# Editing a nanobody against a biotin/lipoyl-binding protein

The target was a biotin/lipoyl-binding protein from a Schekmanbacteria bacterium, possibly just one domain of it.

Target sequence: MGYIAFHKDKEYKIDVKEVEGNKYLVELNGKKLEVDLVHSEHSLYSLIINGKSYEVNLTGRNGECSIHINGIHYSINVINEKKKAKIRRSSLEQAEGKQEIKSSMPGKVIKVLVKEGDEVNEGQGLLILEAMKMENEITSPKKGKVISIEVKEGETIEGDVKLLTIE

Starting nanobody: DVQLVESGGGVVQPGGSLRLSCVASGYIFGAHELGWYRQAPGKEREKVAHIILYYMIGYADSAKGRFTISRDESKNTVYLQMNSLRPEDTAAYYCRAEFREFGIEYWGQGTLVTVSS

The predicted pose of the binder on its target:
Amino acid sequence: MGYIAFHKDKEYKIDVKEVEGNKYLVELNGKKLEVDLVHSEHSLYSLIINGKSYEVNLTGRNGECSIHINGIHYSINVINEKKKAKIRRSSLEQAEGKQEIKSSMPGKVIKVLVKEGDEVNEGQGLLILEAMKMENEITSPKKGKVISIEVKEGETIEGDVKLLTIE
Amino acid sequence: DVQLVESGGGVVQPGGSLRLSCVASGYIFGAHELGWYRQAPGKEREKVAHIILYYMIGYADSAKGRFTISRDESKNTVYLQMNSLRPEDTAAYYCRAEFREFGIEYWGQGTLVTVSS
């Protein structure tokens, strides 16, 4: 199973094969590693790689990983190799300042607070979504401009649906 | 292991304000939900406010317009600013962090808010 990991300006090609239980054969940029991985508790993992032990605190979502090892923080993005072109386009959009805002859950659009072309600040309300029996305000993660709005007031949406794009 | 510690509770007059803080011992901003809940004497615990995936902010009807949830990643802290407090807001207030992909949730021990003349 092939993956691509990104750390700073570097790209790493990774192939992972589960051998048995907590044991994996990993090929990292063509080098083969034997990895023993155990989930200890919460966000903590124990790794043994070529006889060396590492305690790893891993958090994150959707392939965006925040990792702490020996007091050092690493920010790493991981994608499936088959989806590289799609994910790479999304990363390039973020690098160019574009950001897609998606819903994590089904709901009903109650109100759209902005229009295409509007300038918005970080934390500014973009729309109101009724989900989990509550009104949720969707806020902008950054200062930018509303490029597109994919939803309308009154519309029922499914989870993981794009709502709008900020640049 | 993450521990959540609430503070900022106390006794206030109706119409007063309080700011609750929830300090975490570990990184919590990768959580699916960061939320505030409350439990009044003899009542079931209810959700007051939440942040879902850092950008979806929701409030219960009883809190909407008066309470504001926020976060400060540099202090690893979640806040609940409570304005225009009413006697009905008297409760123990709890902070929650949920990590959906890990199937883990954390609760604080609570901080008491009393609103009385």

All structures and binding changes here were predicted by computation, and none were observed experimentally. Numbering runs sequentially along each chain rather than following an antibody scheme.

The nanobody began with CDR2 lying along a target strand, where its Tyr55 and Ile57 made backbone hydrogen bonds to target Thr139 and Glu137. Between them, Met56 rested against target Met105, Asn136 and Ile138. Binder Ile52 also touched target Met105, His50 hydrogen-bonded to target Asn136, and framework Lys64 formed a salt bridge with target Glu135.

Each mutant was compared with the parent sequence, meaning the best design up to that point.

## 1. F99Y

Let's talk about F99Y. It made no real difference to predicted binding, so the parent sequence stayed. Phe99 in CDR3 had no consistent target contact, and the mutant could not be placed reliably enough to show what the added hydroxyl did.

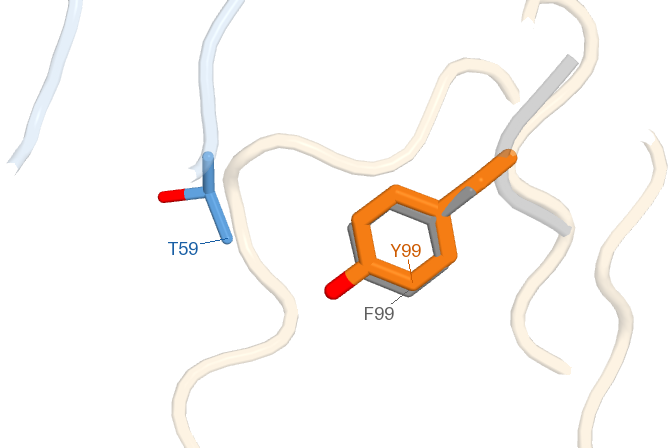
F99Y overlaid on the parent pose with target Thr59, showing the old side chain in gray, the new in orange and the target in blue. Only one of the repeated predictions is pictured each time, with dashes for its possible hydrogen bonds; the discussion ignores those that don't recur across predictions.

## 2. I57H/F102M/Y106T

I57H/F102M/Y106T was expected to leave binding about as it was, and was not kept. His57 preserved the backbone bond to target Glu137, which needs no particular side chain. CDR3 positions 102 and 106 stayed disengaged, although a shifted pose added contacts with target Glu135.

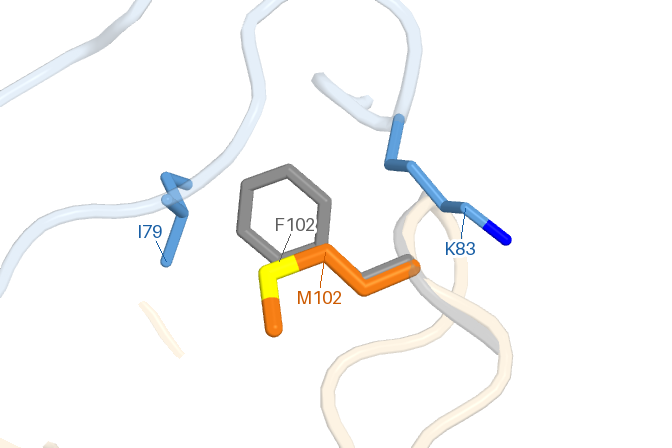
F102M with target Ile79 and Lys83, the old binder overlaid on the new pose.

## 3. M56R

As a result of M56R, predicted affinity decreased, and the edit was dropped. Met56 had sat against target Met105, Asn136 and Ile138, whereas the arginine mutant had no reliable pose. A charge probably suited that largely nonpolar patch poorly.

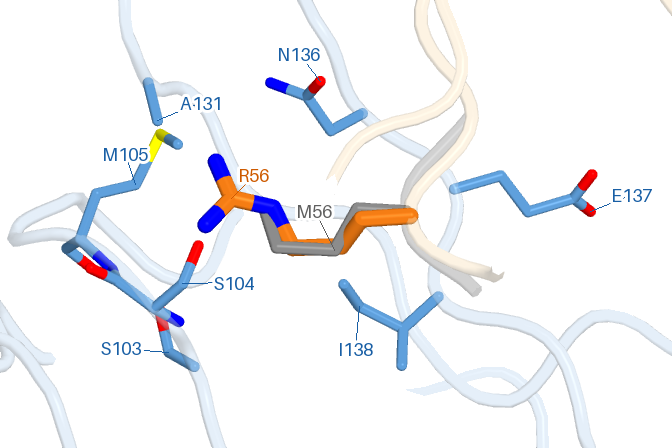
M56R overlaid on the parent pose, with target residues including Met105, Asn136 and Ile138.

## 4. M56Y/F102D

If I had to sum up the prediction for M56Y/F102D in a word, it'd be worse. The pair was discarded, and its pose was uncertain. Binder Phe102 had no regular contact to lose, so I'd suspect the bulky ring replacing Met56, though the edits were not separated.

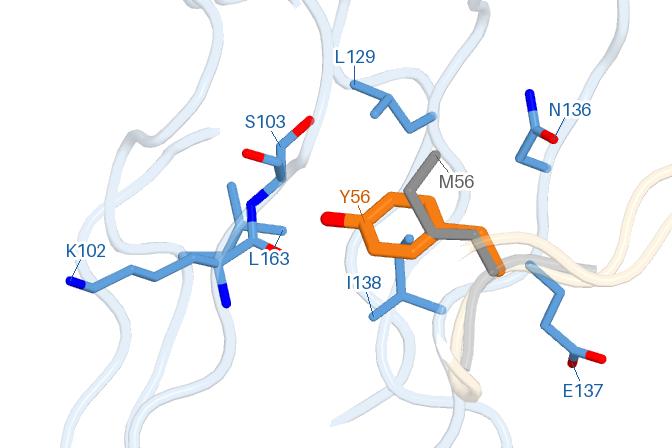
M56Y overlaid on the parent pose, with target residues including Leu129, Asn136 and Ile138.

## 5. M56I

Next, consider M56I. It helped predicted binding and became the parent sequence. Ile56 still touched target Asn136 and Ile138, though not Met105 in this model. The pose moved, and binder Tyr59 gained a backbone bond to target Glu135. Isoleucine is β-branched and favors an extended backbone, so it may have steadied the strand pairing while keeping the position nonpolar.

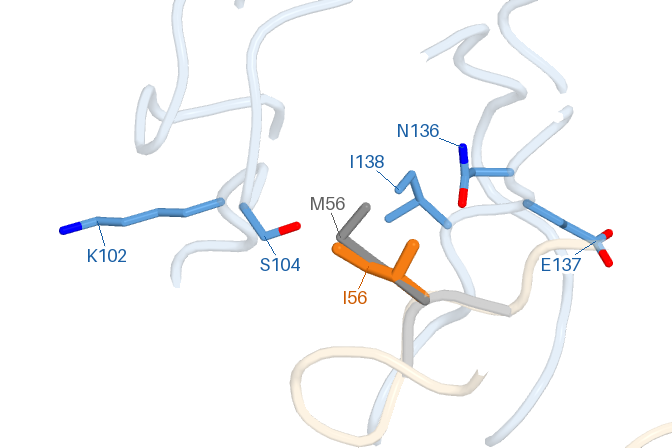
M56I with target Asn136, Glu137 and Ile138, the old binder overlaid on the new pose.

## 6. G58I/E101Y/I104V

G58I/E101Y/I104V was expected to weaken binding severely, so it was set aside. No dependable pose emerged. Neither CDR3 position had been engaged, but Gly58 had grazed target Met134, Glu135 and Asn136. Crowding there was a plausible, unproven cause.

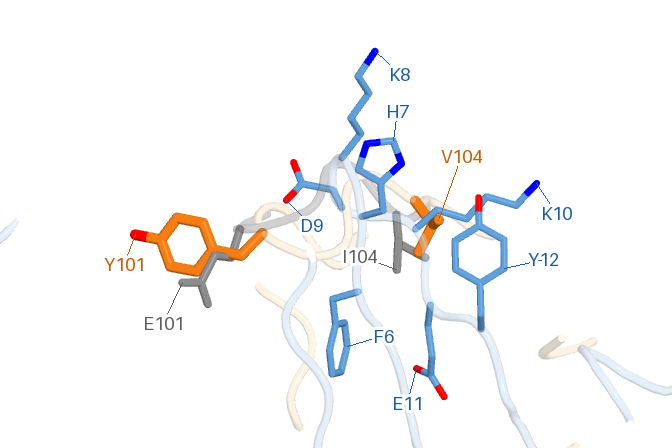
E101Y and I104V overlaid on the parent pose, with target Phe6 through Tyr12.

## 7. Y59N/I104E

With Y59N/I104E, modelled affinity fell, and the parent sequence stood. Asn59 retained the backbone bond to target Glu135, and in a shifted pose Glu104 reached target Lys8. These contacts did not explain the loss.

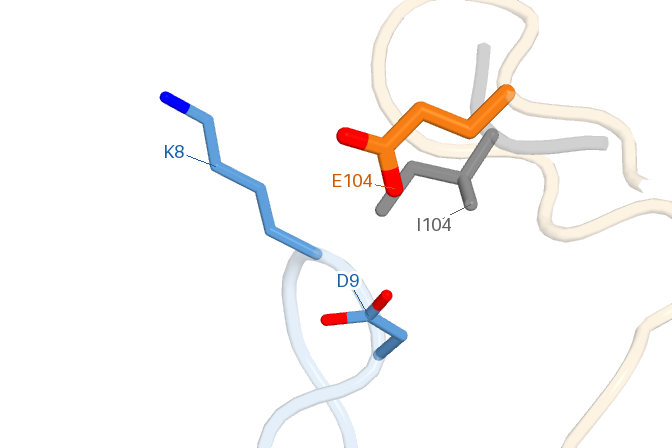
I104E with target Lys8 and Asp9, the old binder overlaid on the new pose.

## 8. I52T

The short version of I52T was much worse predicted binding, so it was rejected. Ile52 in CDR2 had only brushed target Ser104 and Met105, yet threonine left the pose unresolved. The smaller, more polar residue may have removed hydrophobic support for the loop.

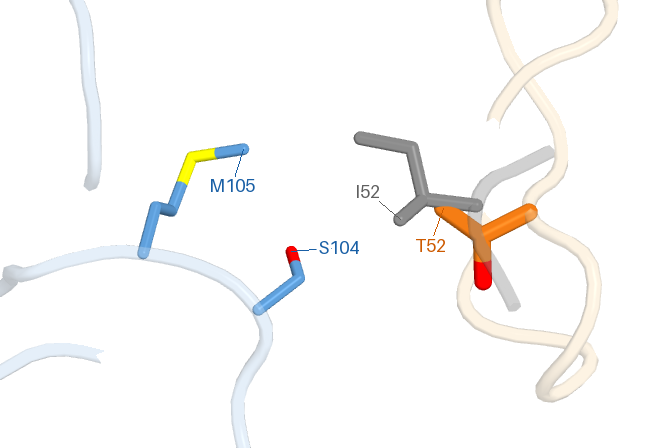
I52T overlaid on the parent pose, with target Ser104 and Met105.

## 9. I52P/F102Y/G103R

Let's look at I52P/F102Y/G103R. It badly hurt predicted binding and was not kept. Of the replaced residues only Ile52 had touched the target, and the mutant gave no trustworthy pose. Proline could have distorted CDR2, though the CDR3 edits may have contributed.

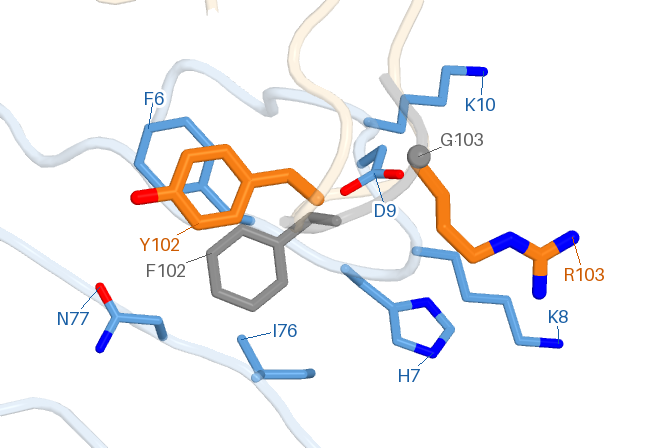
F102Y and G103R overlaid on the parent pose, with target residues including Phe6, Lys8 and Asn77.

## 10. G26L/I57Y/I104H

G26L/I57Y/I104H was expected to improve binding, and all three edits carried forward. The pose shifted, and Tyr57 kept the backbone bond to target Glu137 while also lying against Thr139. A broad ring can cover a neighboring strand well. Leu26 and His104 made no lasting contact here, but the gain belonged to the set.

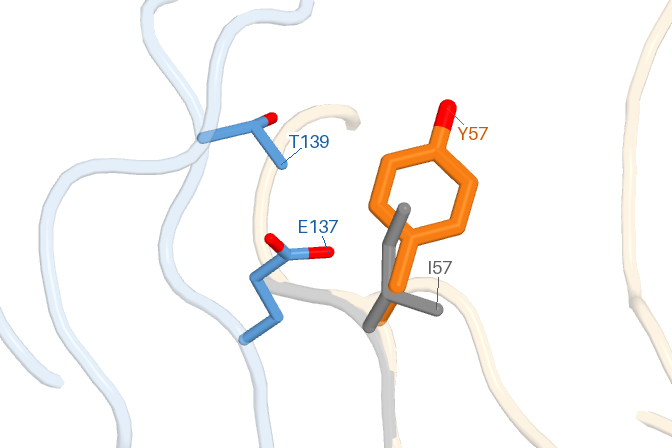
I57Y with target Glu137 and Thr139, the old binder overlaid on the new pose.

## 11. F29I/G30L/L53E

Following F29I/G30L/L53E, computed affinity increased, making this the new parent sequence. In CDR1, Leu30 reached Lys84 on a target helix, where lysine's hydrocarbon stem offers a nonpolar surface. The adjusted pose also put binder Tyr27 against target Phe6. Ile29 stayed disengaged and Glu53 only skimmed target Ser104. A broader footprint may have helped.

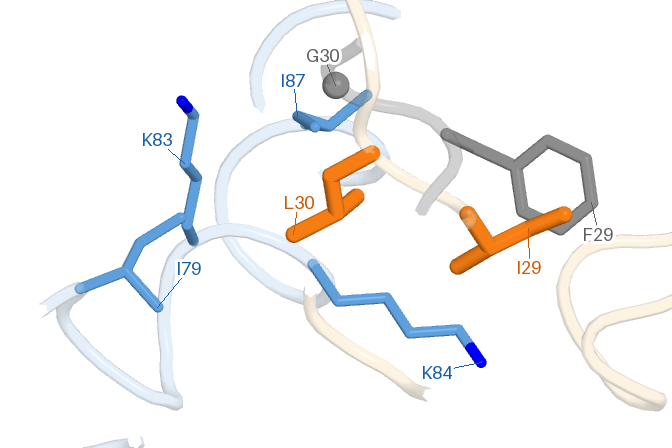
G30L and F29I with target Ile79, Lys83, Lys84 and Ile87, the old binder overlaid on the new pose.

## 12. Y55F/Y57T

My summary of the prediction for Y55F/Y57T would be far worse, and both edits were dropped. Lacking a hydroxyl, Phe55 lost the hydrogen bond to the backbone of target Lys102, while Thr57 no longer covered Thr139. Both kept their backbone bonds, but binder Tyr59 lost its bond to target Glu135. Backbone pairing apparently needed side-chain support.

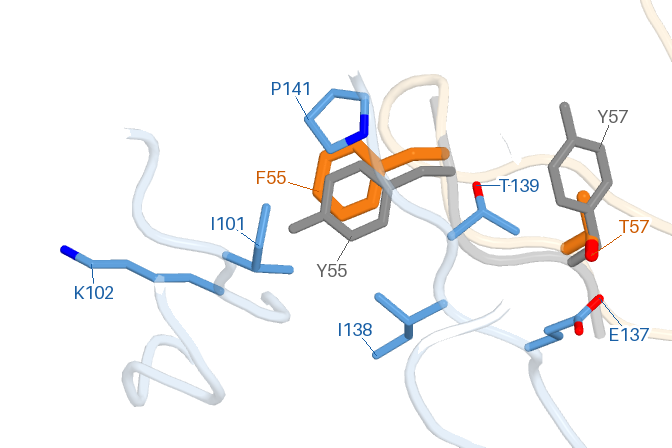
Y55F and Y57T with target residues including Lys102, Glu137 and Thr139.

## 13. Y27I/I56L/Y59R

Now take Y27I/I56L/Y59R. It sharply reduced predicted binding and was discarded. The pose moved, with Ile27 giving up tyrosine's contacts with target Phe6 and Ile79, and Leu56 losing those with Ser103 and Met105. Arg59 formed a salt bridge to target Glu135, but binder Lys64 lost its own, so that looked like a mere exchange. New contacts elsewhere evidently did not compensate.

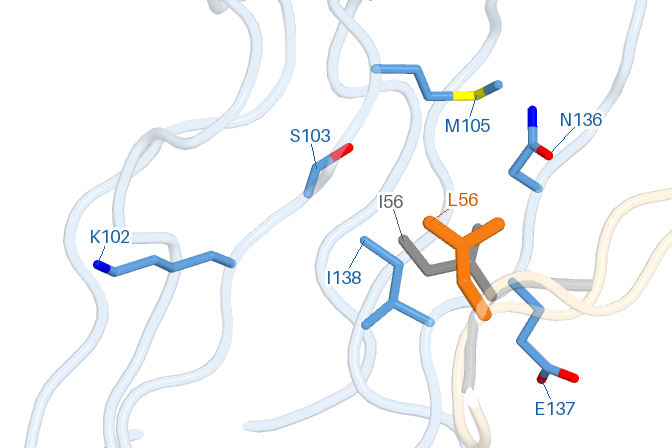
I56L with target residues including Ser103, Met105, Asn136 and Ile138.

## 14. Y106Q

Y106Q was expected to leave binding essentially unchanged, so the parent sequence remained. Tyr106 in CDR3 had only grazed target Lys8, and glutamine made no regular contact. That fitted a peripheral position.

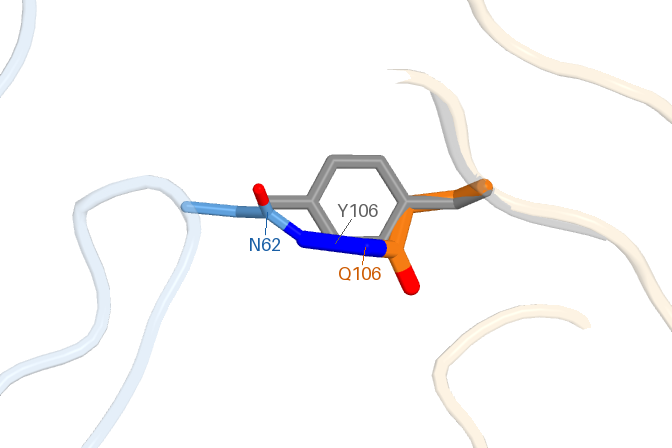
Y106Q with target Asn62, the old binder overlaid on the new pose.

## 15. Y54W/F102L

As a result of Y54W/F102L, predicted affinity rose, and both edits were adopted. Trp54 reached target Leu92, where tyrosine had made no consistent contact. Binder position 102 moved from target Glu64 to Phe6 and Ile79, more natural partners for a hydrophobic side chain.

In the new pose, binder Tyr27 left those two residues for target Glu81, and Ser25 gained a backbone bond to target Lys13. Binder Tyr55 lost its bond to target Lys102, so that bond seemed dispensable. Either edit could have driven the improvement.

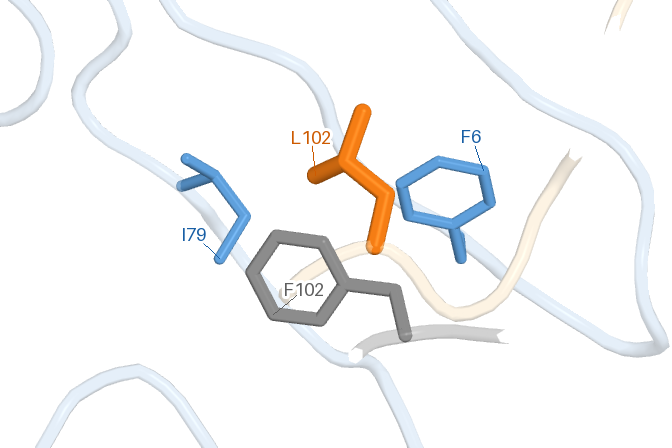
F102L with target Phe6 and Ile79, the old binder overlaid on the new pose.

## 16. I56R/Y57T

If I had to sum up I56R/Y57T, I'd say far worse in predicted binding. It had no reliable pose and was rejected. It put a charge where Ile56 had met target Met105 and Ile138, and removed the ring over Thr139. Arginine had already fared poorly there alone.

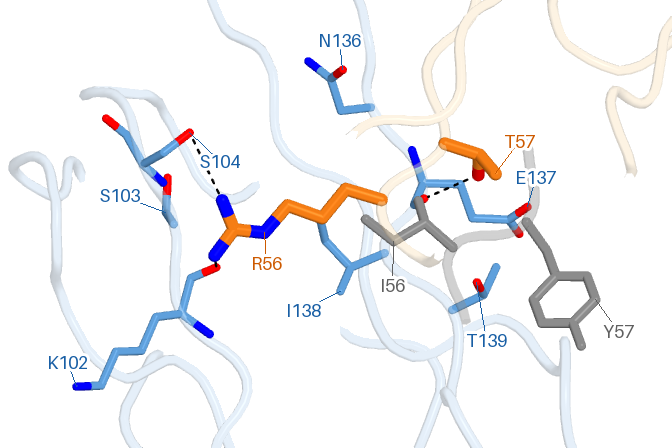
I56R and Y57T with target residues including Asn136, Glu137, Ile138 and Thr139.

## 17. G58N

Let's turn to G58N. It greatly weakened predicted binding and was not kept. Gly58 had lain close to target Met134, Glu135 and Asn136, and the mutant could not be positioned with confidence. With the earlier G58I mutant, this suggested either little room for a side chain or a need for glycine's backbone flexibility.

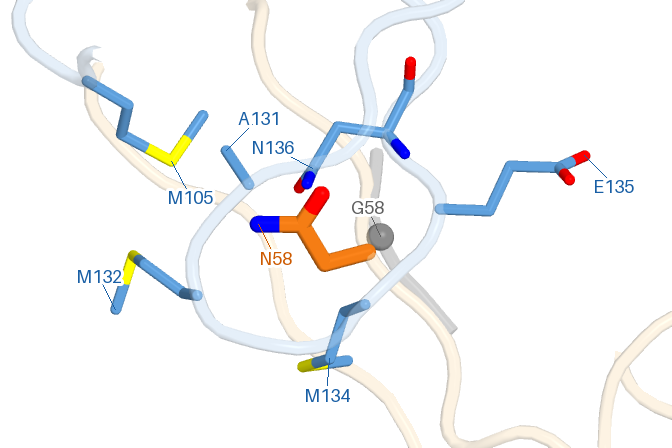
G58N overlaid on the parent pose, with target residues including Met134, Glu135 and Asn136.

## 18. E53L/I56M/L102F

E53L/I56M/L102F was expected to weaken binding greatly, leaving the parent sequence in place. All three edits restored starting residues. Leu53 could not make glutamate's hydrogen bond to target Ser104, and Met56 lost contact with Ser103. Phe102 still touched target Phe6 and Ile79, but the shifted pose broke binder contacts with target Lys13 and Glu81. No single reversal could be blamed.

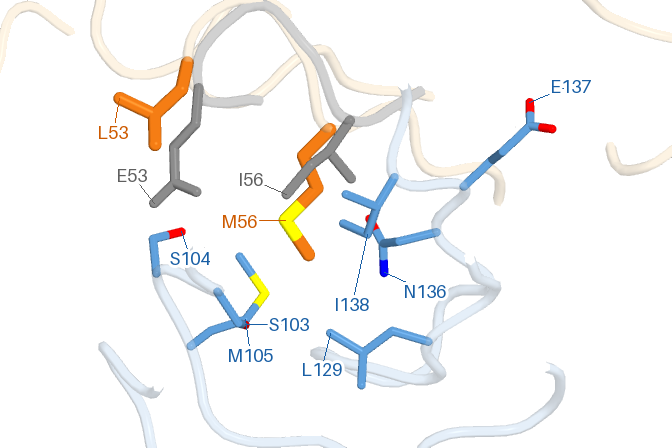
I56M and E53L with target residues including Ser103, Ser104, Met105 and Ile138.

## What this target wants from a binder

The best design was mutant 15, carrying G26L/F29I/G30L/L53E/Y54W/M56I/I57Y/F102L/I104H. Its predicted binding was far better than the starting design's, with moderate confidence in the modelled interface.

Final nanobody: DVQLVESGGGVVQPGGSLRLSCVASLYIILAHELGWYRQAPGKEREKVAHIIEWYIYGYADSAKGRFTISRDESKNTVYLQMNSLRPEDTAAYYCRAEFRELGHEYWGQGTLVTVSS

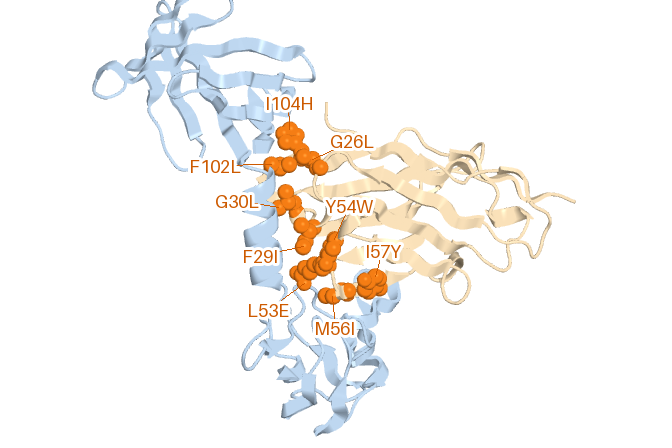
The final complex, with the target in pale blue, the binder in pale orange and side chains that differ from the start as orange spheres.

The predictions favored an interface built on backbone pairing, from binder Tyr55, Tyr57 and Tyr59 to target Thr139, Glu137 and Glu135. Single edits gave the clearest guidance: β-branched, nonpolar isoleucine at binder positions 52 and 56, and glycine at 58. Binder His50 and Lys64 supplied polar links to target Asn136 and Glu135.

Combined edits more tentatively favored aromatic rings at binder positions 54, 55 and 57, and a hydrogen-bonding glutamate at 53. They also favored nonpolar residues at 26, 29 and 30, alongside Tyr27, against the target's helical surface, and leucine at 102 against target Phe6 and Ile79.

The predictions argued against arginine at binder position 56, threonine at 52 and adding a side chain at 58. Threonine at 57 and replacements for Tyr59 appeared only in losing combinations, while the edits tried at 99 and 106 offered no gain.